The surface covered by this binder consisted of an exposed strand edge and the helix beside it, near the C-terminus of a CinA family protein from Entomospira. The binder, a minibinder of 88 residues, laid its own sheet across that patch. Every structure and outcome here was computed, and none was measured in an assay.

The target's sequence was: MLAKSIITYYKENNRILLLTESITAGGIAQRLAEVPGASEVLWGSLVLYQAAAKSQILQINNALLSPDRIASQETVIAMAQATIHLYHKNQEEKQKNYSSLSISGFADGSQAGVVSCALITENNIHAVTWNLSGTRNEIQQTSIHLALELLALPLQ

The binder began as: MKKREKAEKLFKKLKKELKKEGFVIIREIKGLPAPQMMITARKNGDHFLFIPNDGKIQAALLAPKKKDTYLEAKILKEKELAKYVKKL

Folding the sequences together gives this model.
């Protein structure tokens, strides 16, 4: 369905997909990996659940990782950019067409439902913030679907 | 009225208003695996996501024609829906 359409589109357009997940805990990658042929386009997913993991693995500025900033657009943009950098520095030949998606937000607590997502390509930066309702699991599942919706859209 | 029934009523109203204003419905999600209700719709090349939730609707432009976009989803009361959708 949606995941199949994403894999097909990325394959046909020679695009590599880079993921960095927090609130979704690997669920975006799991949904995509269910599609045969996903390994042709899905580079992988960095599941960086704690703020410390984001700092340690991607060297995200600690000022962006405070509770009031960790679900901000600035933070998810920084995460997606850092993953692009990590990908490129480890390639002998640069992939010219890429999408880097990152997502961070709160599934419970006083800020439950605040979720930001960034999608960065070679041409564009897109960031969006939602205010979701529901249980912890419902917010996580909705966040996974919203990320897939963003990946499924044509980029300009 | 239960939350589910209220959300379904708002979902039907949203879908009706979108069709009235010339949107093409691309996807509708009701229940699992996405426990929220959502509509993805298109008008004039622009893609929108609508989430009816708790008596309100969140709306976001998902595929802007502009190069870089930084969006917060709009939060709409039910009574604001028709005017907002007509404006799009």
């Amino acid at each position: 369905m949606l995941a199949k359409s994403i894999i097909t589109y990325y394959k046909e357009n020679n695009r590599i997909l880079l993921l960095t997940e927090s609130i979704t805990a690997g669920g975006i990658a799991q949904r995509l990996a269910e599609v045969p042929g996903a390994s042709e386009v899905l580079w992988g997913s960095l599941v960086l659940y704690q703020a410390a993991a984001k700092s340690q693995i991607l060297q995200i500025n600690n000022a962006l990782l405070s509770p009031d900033r960790i679900a901000s657009q600035e933070t998810v943009i920084a995460m997606a950019q850092a993953t692009i950098h990590l990908y490129h520095k480890n390639q002998e030949e640069k992939q010219k067409n890429y999408s880097s998606l990152s997502i961070s937000g709160f599934a419970d607590g006083s800020q439950a439902g605040v979720v930001s997502c960034a999608l960065i390509t070679e041409n564009n930066i897109h960031a969006v913030t939602w205010n979701l309702s529901g249980t912890r699991n419902e917010i996580q599942q909705t966040s996974i679907h919203l990320a897939l919706e963003l990946l499924a859209l044509p980029l300009q | 009225m239960k939350k589910r029934e209220k959300a379904e009523k708002l979902f039907k109203k949203l879908k009706k208003e979108l069709k009235k204003e010339g949107f093409v419905i691309i996807r509708e999600i009701k229940g699992l695996p996405a426990p929220q209700m959502m509509i993805t719709a298109r008008k004039n090349g622009d893609h929108f996501l609508f989430i009816p939730n708790d008596g309100k609707i969140q709306a976001a432009l998902l595929a802007p024609k502009k190069k870089d976009t930084y969006l917060e989803a709009k939060i709409l009361k039910e009574k604001e829906l028709a005017k907002y959708v007509k404006k799009l």

At the outset, the binder's fifth strand paired with the target's backbone at I125, A127 and T129, while its other strands met the target's W130 and the helix bearing H145, L146 and E149.

We begin with N53Q, in the binder's third strand. Predicted affinity improved. Asparagine had hydrogen-bonded to the target's S133, whereas glutamine, one methylene longer, bonded to the backbone of N131 and S133 and rested against L132. The binder's D54 also gained a bond to S133. Extra reach probably helped the amide find backbone partners, and this became the best design so far.

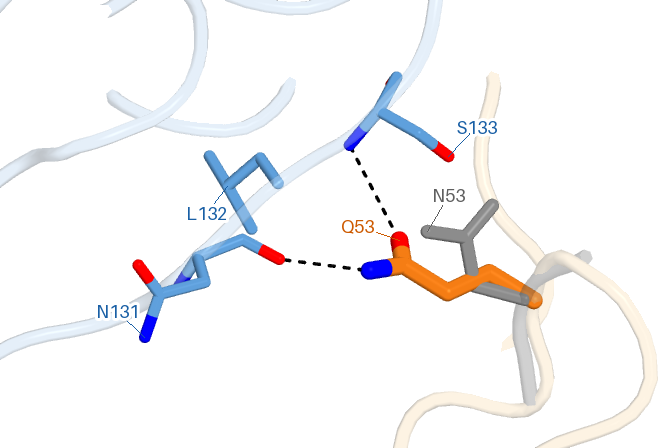
N53Q beside the target's N131, L132 and S133, with the old side chain gray, the new one orange and target residues blue. In every panel, a dashed line is a polar contact in that particular model; the text counts only contacts that most of the models share.

Next came M38L with Q58G, which was computed to be worse than the best design so far. In the second strand, leucine touched the target's H145 as methionine had. In the fourth, glycine gave up glutamine's packing against the target's W130 and N131 and its bond to the N131 backbone. That loss seemed the likelier cause, though neither replacement was tested alone.

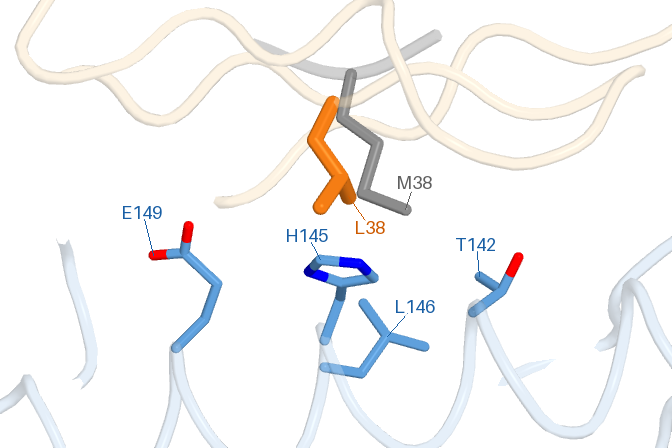
M38L with the target's T142, H145, L146 and E149.

A60I was tried in the fourth strand, and modelled binding dropped. Both residues lay against the target's W130, but with isoleucine present, the binder's L49 lost that ring and Q53 lost the target's S133 backbone. The branched side chain may have crowded a space that alanine already filled.

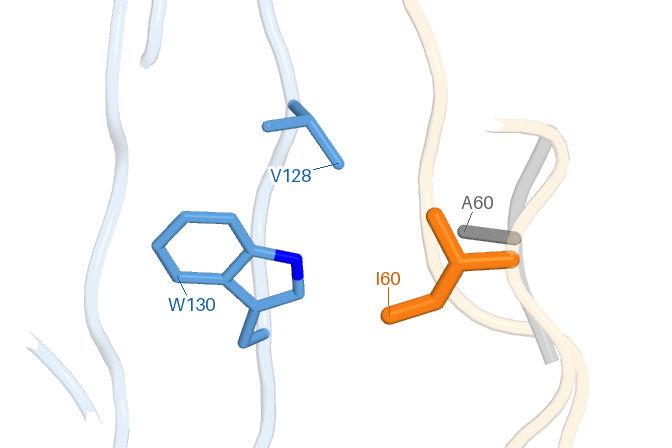
A60I with the target's V128 and W130.

The binder with A60K was predicted to be far weaker than the best design so far. Lysine reached the target's V128 as well as W130 and bonded to the T129 backbone, but the binder's A73 lost its hold on T129 and W130. Again, bulk appeared to dislodge neighbors, perhaps with the added cost of burying a charge.

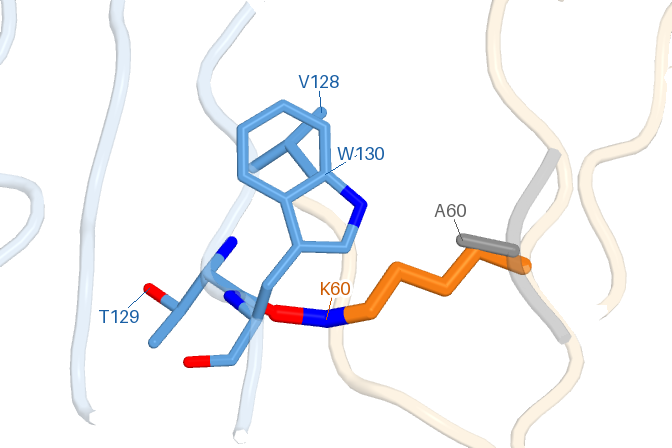
A60K with the target's V128, T129 and W130.

After T69P and L71S together, the binder was expected to bind far more loosely. Both fifth-strand positions had paired with the target's backbone, 69 with I125 and A127, and 71 with A127 and T129. The variant could not be placed reliably, so its contacts were unknown. Proline lacks the amide hydrogen used in strand pairing, making it a suspect, but this variant could not separate the two.

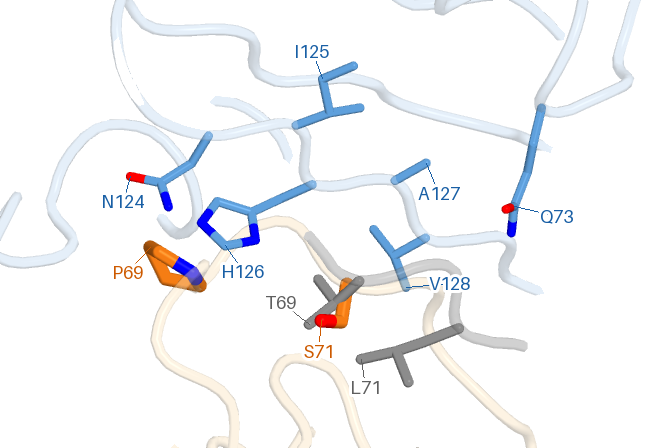
T69P and L71S laid onto the earlier design's pose, with the target's Q73 and N124 through V128.

With D68Y, at the start of that strand, predicted affinity was essentially unaltered. Tyrosine kept aspartate's packing against the target's I125 but lost the hydrogen bond to its backbone. The binder's K67 paired with that backbone instead, which may have compensated.

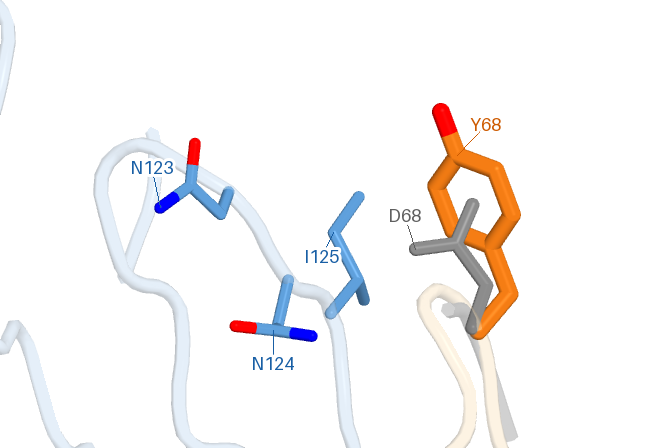
D68Y with the target's N123, N124 and I125.

Set against the best design so far, A73S came out worse in the calculation. In the loop after the fifth strand, serine preserved alanine's contacts with the target's T129 and W130 and added a bond to the T129 backbone. The binder's Q53 lost its bond to the target's S133 backbone, but that had also happened harmlessly with D68Y, so the contacts did not explain the result.

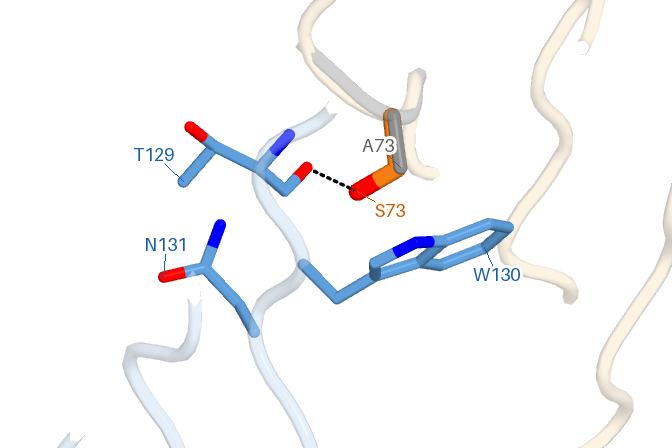
A73S with the target's T129, W130 and N131.

L71F was tried, and modelled binding held steady. Phenylalanine made the same bonds as leucine to the target's Q73, A127 and T129. All came from the binder's main chain, which probably explains why the ring mattered so little.

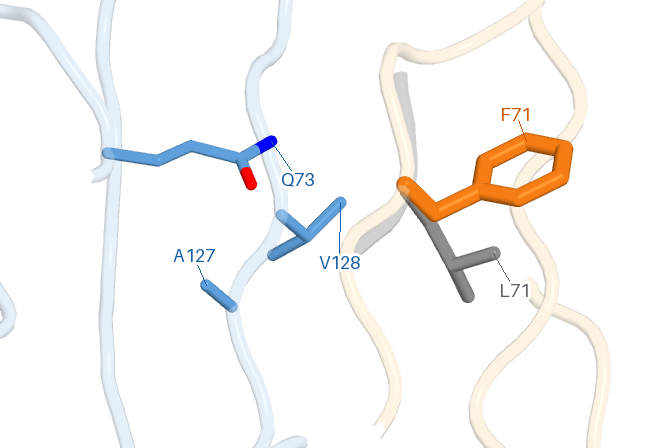
L71F with the target's Q73, A127 and V128.

The binder with R27G and M38W was a far weaker prospect by prediction. In the first strand, arginine had formed a salt bridge with the target's E149 and touched L2, and glycine did neither. Tryptophan kept methionine's contact with the target's H145 and extended to E149. Losing the charge pair, loosening a strand with glycine or adding bulk could each have contributed.

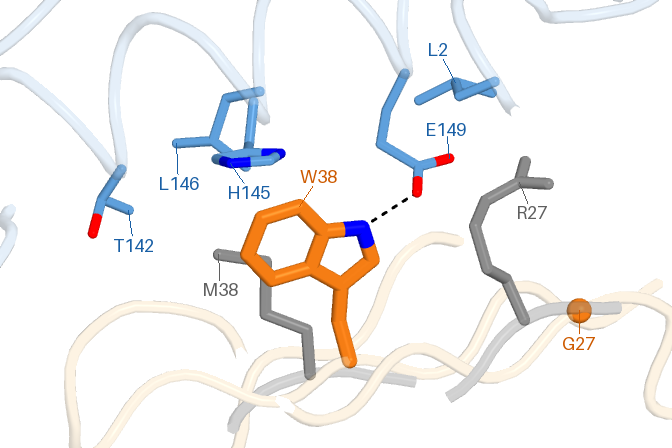
R27G and M38W with the target's L2, T142, H145, L146 and E149.

After T69A and Y70I, the model suggested looser binding. Alanine maintained the strand pairing but had no hydroxyl for threonine's bond to the target's H126. Isoleucine only grazed the target's Q73, I77 and A127, where tyrosine had settled against I77 and I125. Either loss might have been responsible.

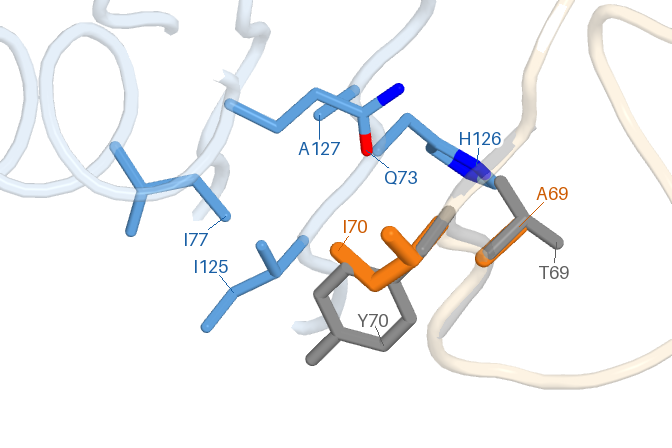
T69A and Y70I with the target's Q73, I77, I125, H126 and A127.

For P35L, in a binder loop, predicted affinity stayed about level. Proline had touched the target's E138, while leucine lay further along the helix, against Q141 and T142. It looked like an even exchange.

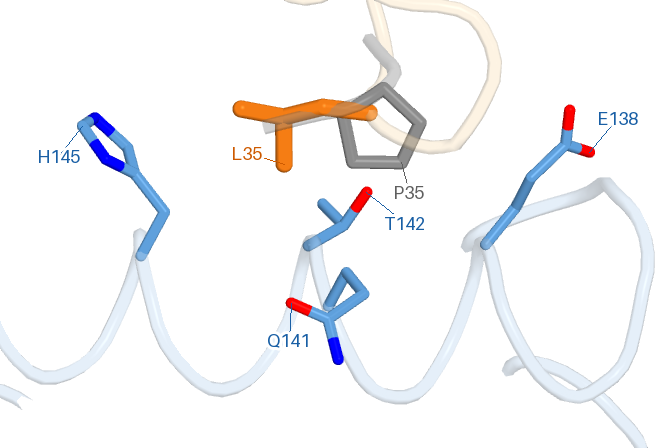
P35L with the target's E138, Q141, T142 and H145.

Compared with the best design so far, D68A with L71S was computed to be better. Alanine gave up aspartate's backbone bond and only brushed the target's I125 and H126, while the binder's K67 paired with I125. Serine retained leucine's main-chain bonds and nestled against the target's V128. The binder's L62 and P64 gained the target's L150 and P154, respectively, although Y70 left I125. Smaller side chains may have let the surfaces settle together, but neither could take sole credit. Both were carried forward alongside N53Q.

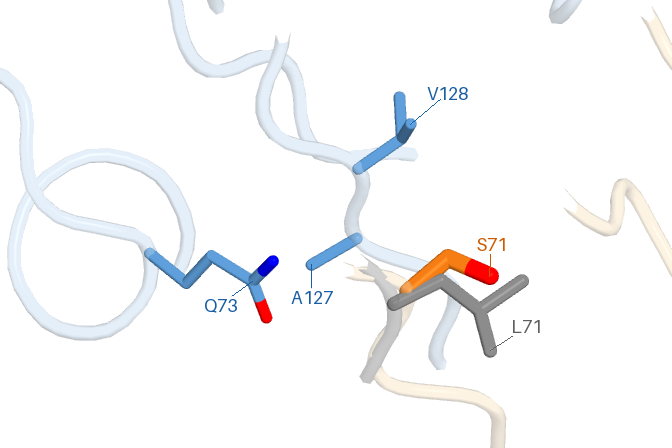
L71S with the target's Q73, A127 and V128.

Q58R and E72F were then tried together, and modelled binding dropped sharply. The binder's Q58 had engaged the target's W130 and N131, while E72 had only skimmed Q73 and T129. No dependable pose emerged, leaving the cause open, although both unsuccessful variants at position 58 had removed the same well-connected glutamine.

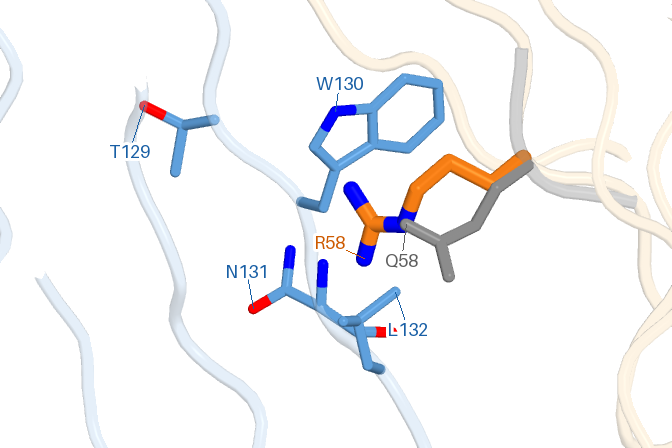
Q58R laid onto the earlier design's pose, with the target's T129 through L132.

The binder with Y70K was predicted to be weaker than the best design so far. Lysine traded tyrosine's packing against the target's I77 for a salt bridge with E74, and the binder's P64 lost the target's L153 and P154. An exposed charge pair, competing with water, was probably poor payment for the ring's nonpolar contact.

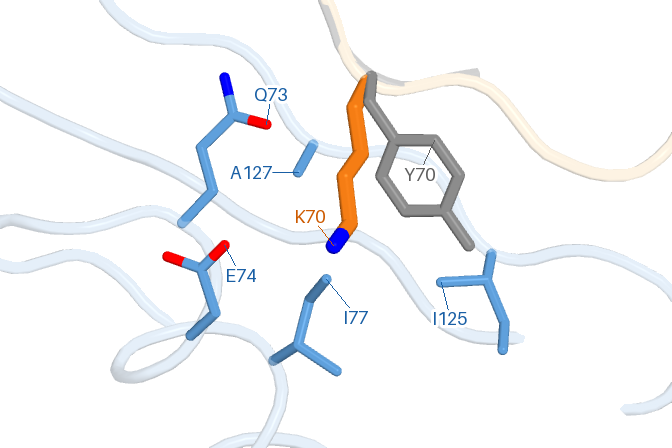
Y70K with the target's Q73, E74, I77, I125 and A127.

After T69P alone, the binder was expected to bind more loosely. Threonine had paired with the target's I125 and A127 and bonded to H126, whereas proline held no lasting contact. Since serine at 71 had proved acceptable, this supported proline as the problem in their earlier combination.

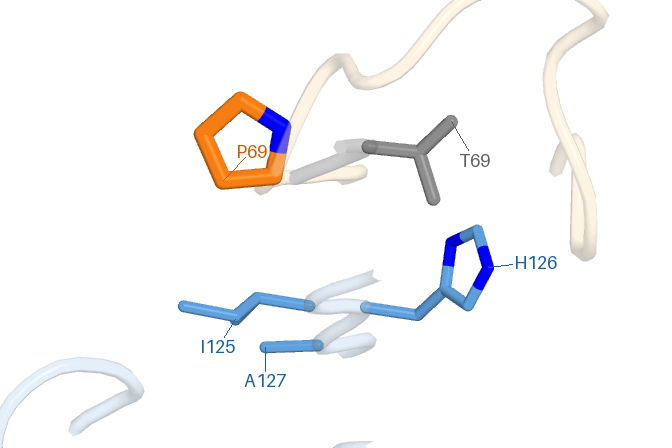
T69P with the target's I125, H126 and A127.

The best design overall carried N53Q, D68A and L71S. It was predicted to bind far better than the starting design, with a confidently modelled interface.

Its sequence was: MKKREKAEKLFKKLKKELKKEGFVIIREIKGLPAPQMMITARKNGDHFLFIPQDGKIQAALLAPKKKATYSEAKILKEKELAKYVKKL

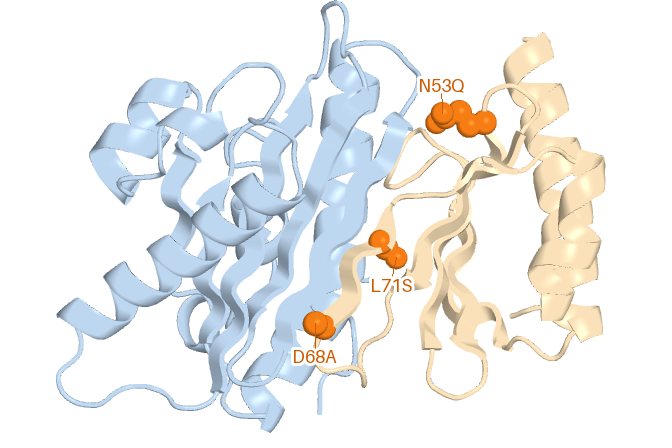
The final complex, with the target pale blue, the binder pale orange and side chains that differ from the start as orange spheres.

So what did this target want? The predictions favored an unbroken binder strand, paired through positions 67, 69, 71 and 73 with the target's I125, A127 and T129. They favored threonine at binder position 69 beside the target's H126, tyrosine at 70 against I77, and alanine at 60 and 73 against W130. Glutamine at binder positions 53 and 58 suited the target's backbone around N131. Along the helix, the best design kept R27 paired with the target's E149 and M38 against H145, though neither was tested alone. Binder positions 35, 68 and 71 were more forgiving, with small residues at the latter two favored as a pair. The predictions argued against proline at 69, bulk at 60, serine at 73 and lysine at 70, and against trusting a new contact without checking what it displaced.